The target is pyridoxamine 5'-phosphate oxidase from Thermogemmatispora.

Target sequence: MSQRDMRAALQRRSEIEITVKGRSSGRAYTYPVWFILEGEALYLLPVRGTETGWYKNLRQAPTLQVRAGQQTFATDVRLIEDQDRVAAITERFREKYGARQIQAYYPLINVAVEVPLSGQPG

Starting minibinder sequence: MTPEERAALEERVRARARIETPEVRREGDAGDDPEAFSEVVRRVVRALGLSPEQARRFRPAMMMVMQMRD

Every structure and outcome described here is a computed prediction, and none has been measured.

Mutating binder Met63 to Arg gives a variant that scores below the starting design. The methionine, in helix 3, lies against target Glu15, Pro32, Val33 and Trp34, whereas the arginine variant cannot be placed reliably. Despite the nearby glutamate, this largely nonpolar patch probably accommodates a charge poorly.

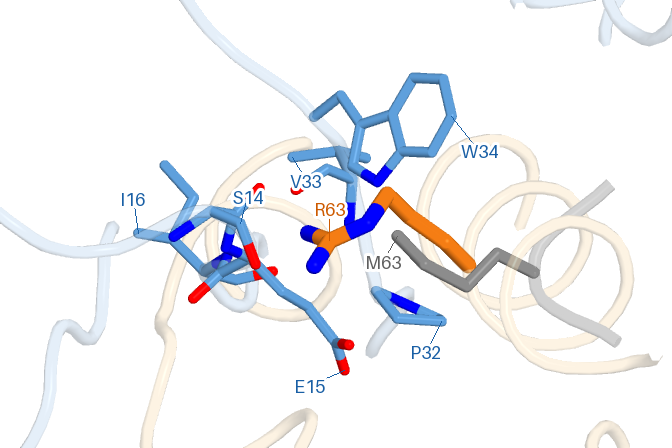
Binder Met63 to Arg, overlaid on the earlier pose, with the old side chain in gray, the new one in orange and target residues, including Glu15, Pro32 and Trp34, in blue. Throughout, dashed lines are the polar contacts of just the one model drawn; a bond that most other predictions lack is treated as absent in the text.

With binder Met63 to Ile, predicted affinity rises, and this variant becomes the incumbent, the design on which further mutations are made. Isoleucine meets the same target residues as methionine, while neighboring binder Met64 gains contact with target Trp34, Val47 and Tyr106. A stiffer, branched hydrophobe may seat the helix better.

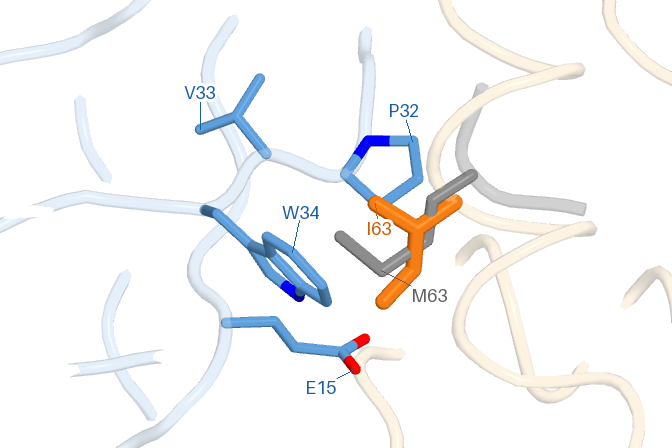
Binder Met63 to Ile beside target Glu15, Pro32, Val33 and Trp34.

Binder Ala55 to Arg, in helix 3, scores below the incumbent. Neither side chain keeps a lasting contact with the target, and although binder Arg6 now leans on target Tyr105, the contacts do not explain the loss.

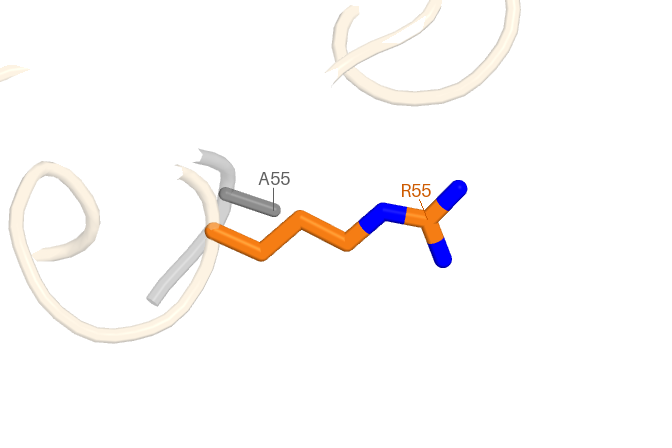
Binder Ala55 to Arg, with no target residue close enough to draw.

Together, binder Arg18 to Asp, Val41 to Tyr and Gln67 to Leu are predicted to destabilize the complex greatly. No dependable binding arrangement emerges. In the incumbent, binder Arg18 has no regular partner, Val41 touches target Pro32, and Gln67 hydrogen-bonds to the Pro32 backbone and to target Trp54. Leucine cannot make those bonds, and tyrosine may crowd the proline, but the effects cannot be separated.

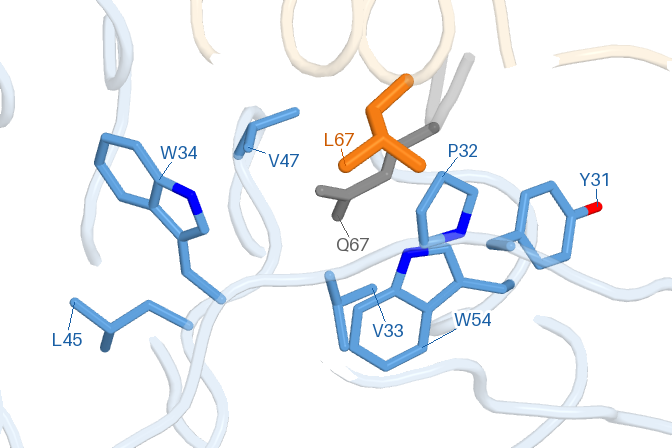
Binder Gln67 to Leu among target Pro32, Val33, Val47 and Trp54.

Changing binder Asp32 to Gly leaves predicted affinity about level, so the incumbent stays. Either loop residue only grazes target Arg13, which suggests that the side chain contributes little in this pose.

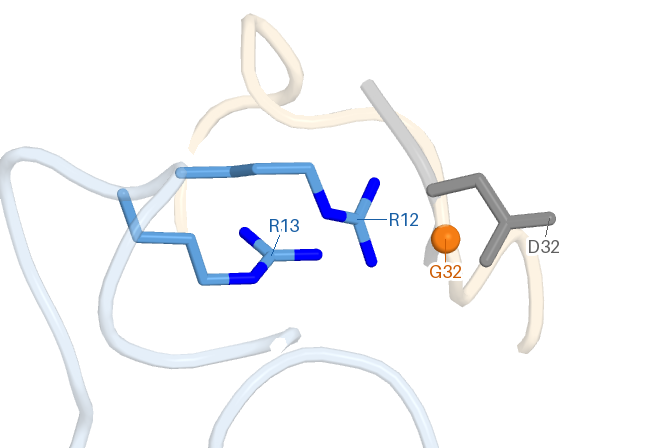
Binder Asp32 to Gly near target Arg12 and Arg13.

With binder Arg6 to Phe and Met66 to Lys, the modelled interface improves greatly, and both mutations are carried forward. Position 6, in helix 1, gives up its hydrogen bond to target Tyr105. Position 66, in helix 3, trades contact with target Pro32 for a hydrogen bond to the target Thr30 backbone and contact with Tyr31.

The binder also shifts: its Glu10 now bonds to target Tyr105, its Phe37 and Met68 reach target Pro32 and Pro107 respectively, and its Ser38 leaves target Glu15. The gain may come from this reseating, and neither mutation can take sole credit.

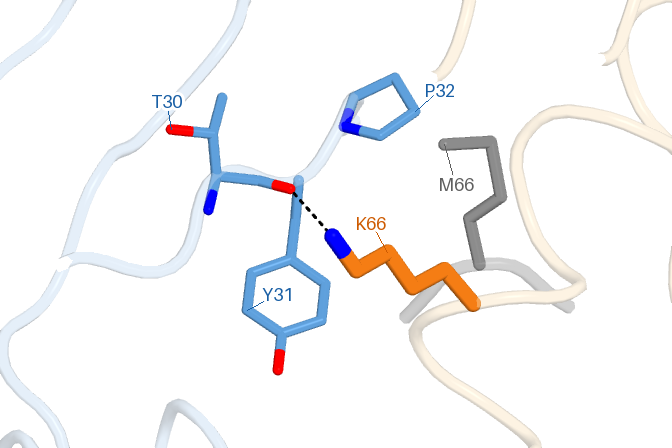
Binder Met66 to Lys beside target Thr30, Tyr31 and Pro32.

The variant combining binder Glu10 to Asp, Met64 to Phe and Lys66 to Tyr scores above the incumbent and replaces it. Binder Asp10 keeps the hydrogen bond to target Tyr105 and also nestles against it. Binder Phe64 retains that tyrosine as a partner while exchanging target Trp34 and Tyr106 for Val47 and Pro107. Binder Tyr66 rests on target Pro32, and the bond to the target Thr30 backbone passes to binder Arg69.

Meanwhile, binder Arg14 engages the target Ala104 backbone and Tyr105. Closer packing around that tyrosine plausibly helps, though no mutation is tested alone.

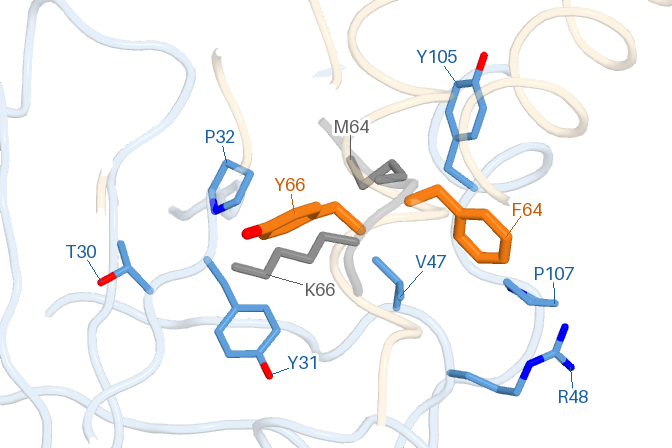
Binder Met64 to Phe and Lys66 to Tyr with target Pro32, Val47, Tyr105 and Pro107.

When binder Ala30 to Glu is paired with Gln67 to Tyr, predicted affinity falls sharply. Loop position 30 only brushes the target before and after. The new tyrosine lies against target Tyr31 and Pro32 but lacks glutamine's hydrogen bonds to Pro32 and Trp54, and the pose moves. As with leucine, a likely cost is losing an amide that can both donate and accept hydrogen bonds.

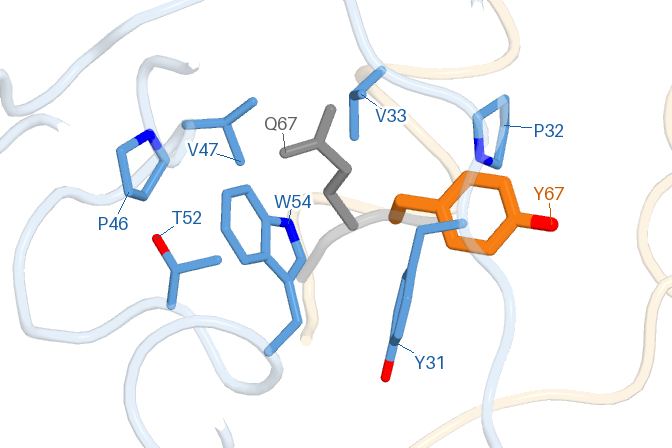
Binder Gln67 to Tyr among target Tyr31, Pro32, Val47 and Trp54.

Binder Arg18 to Leu with Phe64 to Met scores below the incumbent. Position 18, in helix 1, stays out of steady contact. Methionine returns to target Trp34 and Tyr106 at the expense of Val47 and Pro107, which the aromatic ring may fit better. The backbone hydrogen bond between binder Asp32 and target Ala28, present in the incumbent, also disappears.

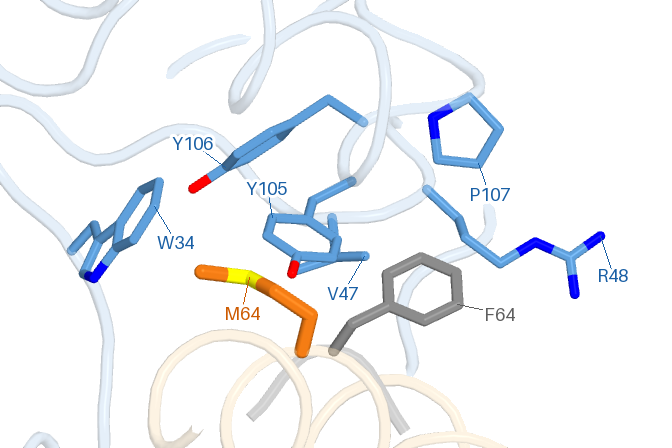
Binder Phe64 to Met with target Trp34, Val47, Tyr105, Tyr106 and Pro107.

On combining binder Gly31 to Lys with Phe64 to Met, the modelled interface deteriorates. The loop loses its faint touch on target Arg27 and Ala28, along with the backbone bond to Ala28. Methionine reaches target Val47 this time but still misses Pro107. Two losses sharing this mutation suggest a preference for phenylalanine, although each includes another change.

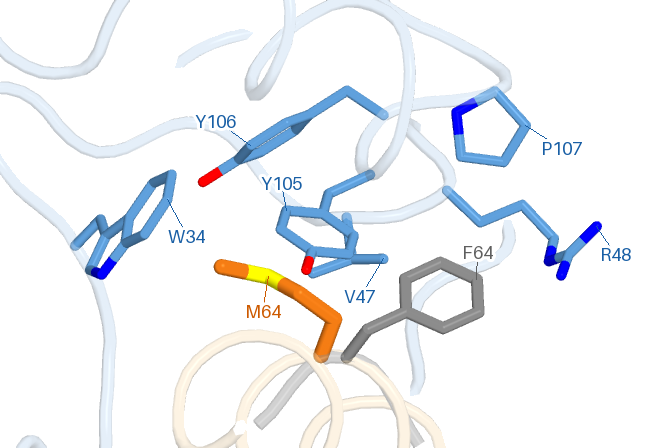
Binder Phe64 to Met beside target Val47, Tyr105 and Pro107.

Binder Asp10 to Trp, Arg14 to Val and Asp32 to Val together score far below the incumbent. All three positions disengage and the binder shifts. Positions 10 and 14 release target Tyr105 and Ala104, while position 32 releases target Ala28, Tyr29 and Thr30. Hydrophobic replacements apparently cannot compensate for the lost hydrogen bonds. Note that binder Asp32, dispensable earlier, is well connected in the incumbent: a residue's role depends on the pose.

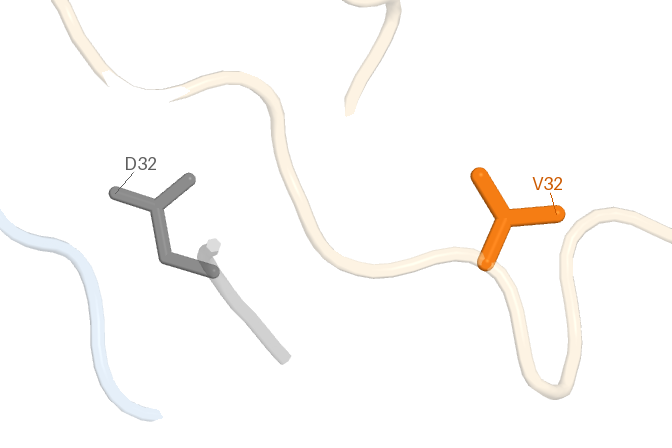
Binder Asp32 to Val, with the old binder overlaid on the new pose and no target residue near enough to draw.

Introducing binder Arg14 to Met, Asp32 to Tyr and Ile63 to Val makes predicted affinity fall steeply. The variant has no trustworthy placement, so its contacts are unknown. It removes side chains that bond to the target backbone at Ala104 and Thr30 and shortens the one against target Glu15 and Pro32, and any of these changes could contribute.

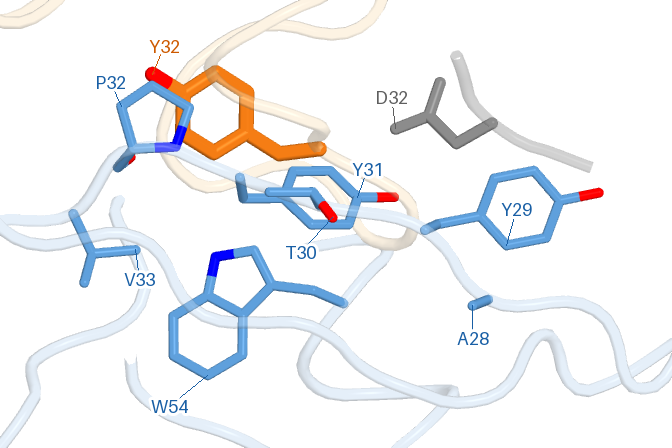
Binder Asp32 to Tyr, overlaid on the earlier pose, near target Ala28, Tyr29 and Thr30.

The set of binder Asp10 to Glu, Ile63 to Met and Met68 to Glu is predicted to destabilize the complex severely. Binder Glu10 keeps its hydrogen bond to target Tyr105 but loses the packing. Binder Met63 adds contact with target Val33 and Trp34, yet reverses an earlier favorable mutation. Binder Glu68 abandons target Val47 and scarcely reaches Arg48, both of which methionine lay against. An opposite charge nearby does not guarantee a salt bridge, and the lost nonpolar contact may matter more.

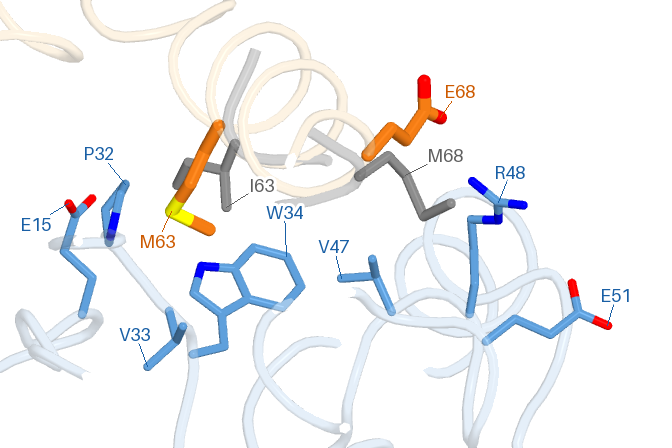
Binder Ile63 to Met and Met68 to Glu with target Glu15, Pro32, Trp34, Val47 and Arg48.

With binder Ala61 to Tyr and Met68 to Arg, both in helix 3, the modelled interface deteriorates badly. Binder Arg68 loses target Val47 and brings its positive charge close to target Arg48. Binder Tyr61 still touches target Tyr105, but binder Asp10 and Arg14 lose their hydrogen bonds in that region. Repulsion and crowding are both plausible causes.

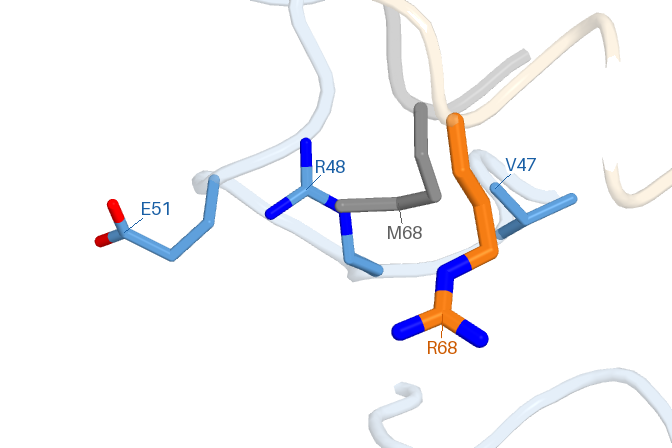
Binder Met68 to Arg near target Val47, Arg48 and Glu51.

For binder Val13 to Ile, in helix 1, predicted affinity falls. Neither residue contacts the target consistently, and a new salt bridge between binder Asp29 and target Arg27 leaves the decline unexplained.

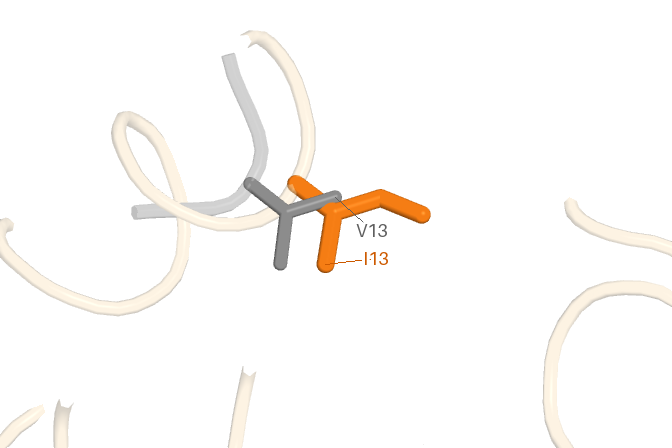
Binder Val13 to Ile, with no target residue within drawing range.

Binder Ala61 to Ile plus Phe64 to Arg scores far below the incumbent. Isoleucine only skims target Tyr105, where alanine sat closely. Arginine keeps contact with target Tyr105 and Pro107 and bonds to the backbone of Ala104 and Tyr105, but loses Val47. The pose shifts, and binder Arg14 lets go of this patch. The new hydrogen bonds seem not to repay the disrupted packing.

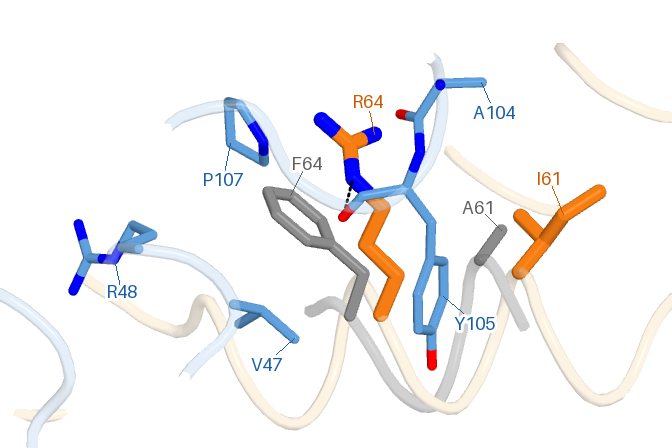
Binder Phe64 to Arg and Ala61 to Ile with target Val47, Ala104, Tyr105 and Pro107.

The best design overall is therefore the incumbent carrying binder Arg6 to Phe, Glu10 to Asp, Met63 to Ile, Met64 to Phe and Met66 to Tyr. It scores far above the start, and its interface is predicted with confidence.

Final sequence: MTPEEFAALDERVRARARIETPEVRREGDAGDDPEAFSEVVRRVVRALGLSPEQARRFRPAMIFVYQMRD

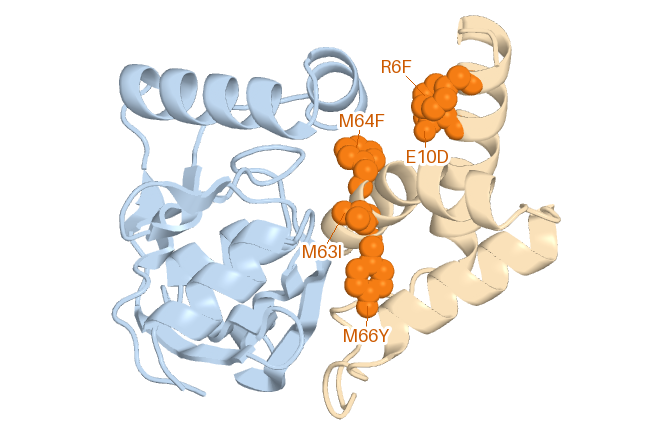
The final complex, with the target in pale blue, the binder in pale orange and side chains that differ from the start as orange spheres.

The predictions favor a binder whose helix 3 presents a mostly nonpolar face. The clearest preference is for branched Ile63 against target Glu15 and Pro32. Evidence from combined mutations also supports aromatic Phe64 against target Val47, Tyr105 and Pro107, uncharged Met68 against target Val47 and Arg48, and small Ala61 beside target Tyr105. Binder Phe37 and Tyr66 add packing on target Pro32, while the untested binder Pro60 and Arg59 supply contact with target Trp34 and a salt bridge to target Glu15, respectively.

Around that face, the predictions favor well-placed polar groups: the amide of binder Gln67 for target Pro32 and Trp54, binder Asp10 and Arg14 for target Tyr105 and Ala104, and binder Asp32 and Arg69 for the target strand from Ala28 to Tyr31. They argue against charges at binder positions 63, 64 and 68, bulk at 61, and hydrophobic replacements at 10, 14, 32 and 67, though most of these warnings rest on variants with several mutations.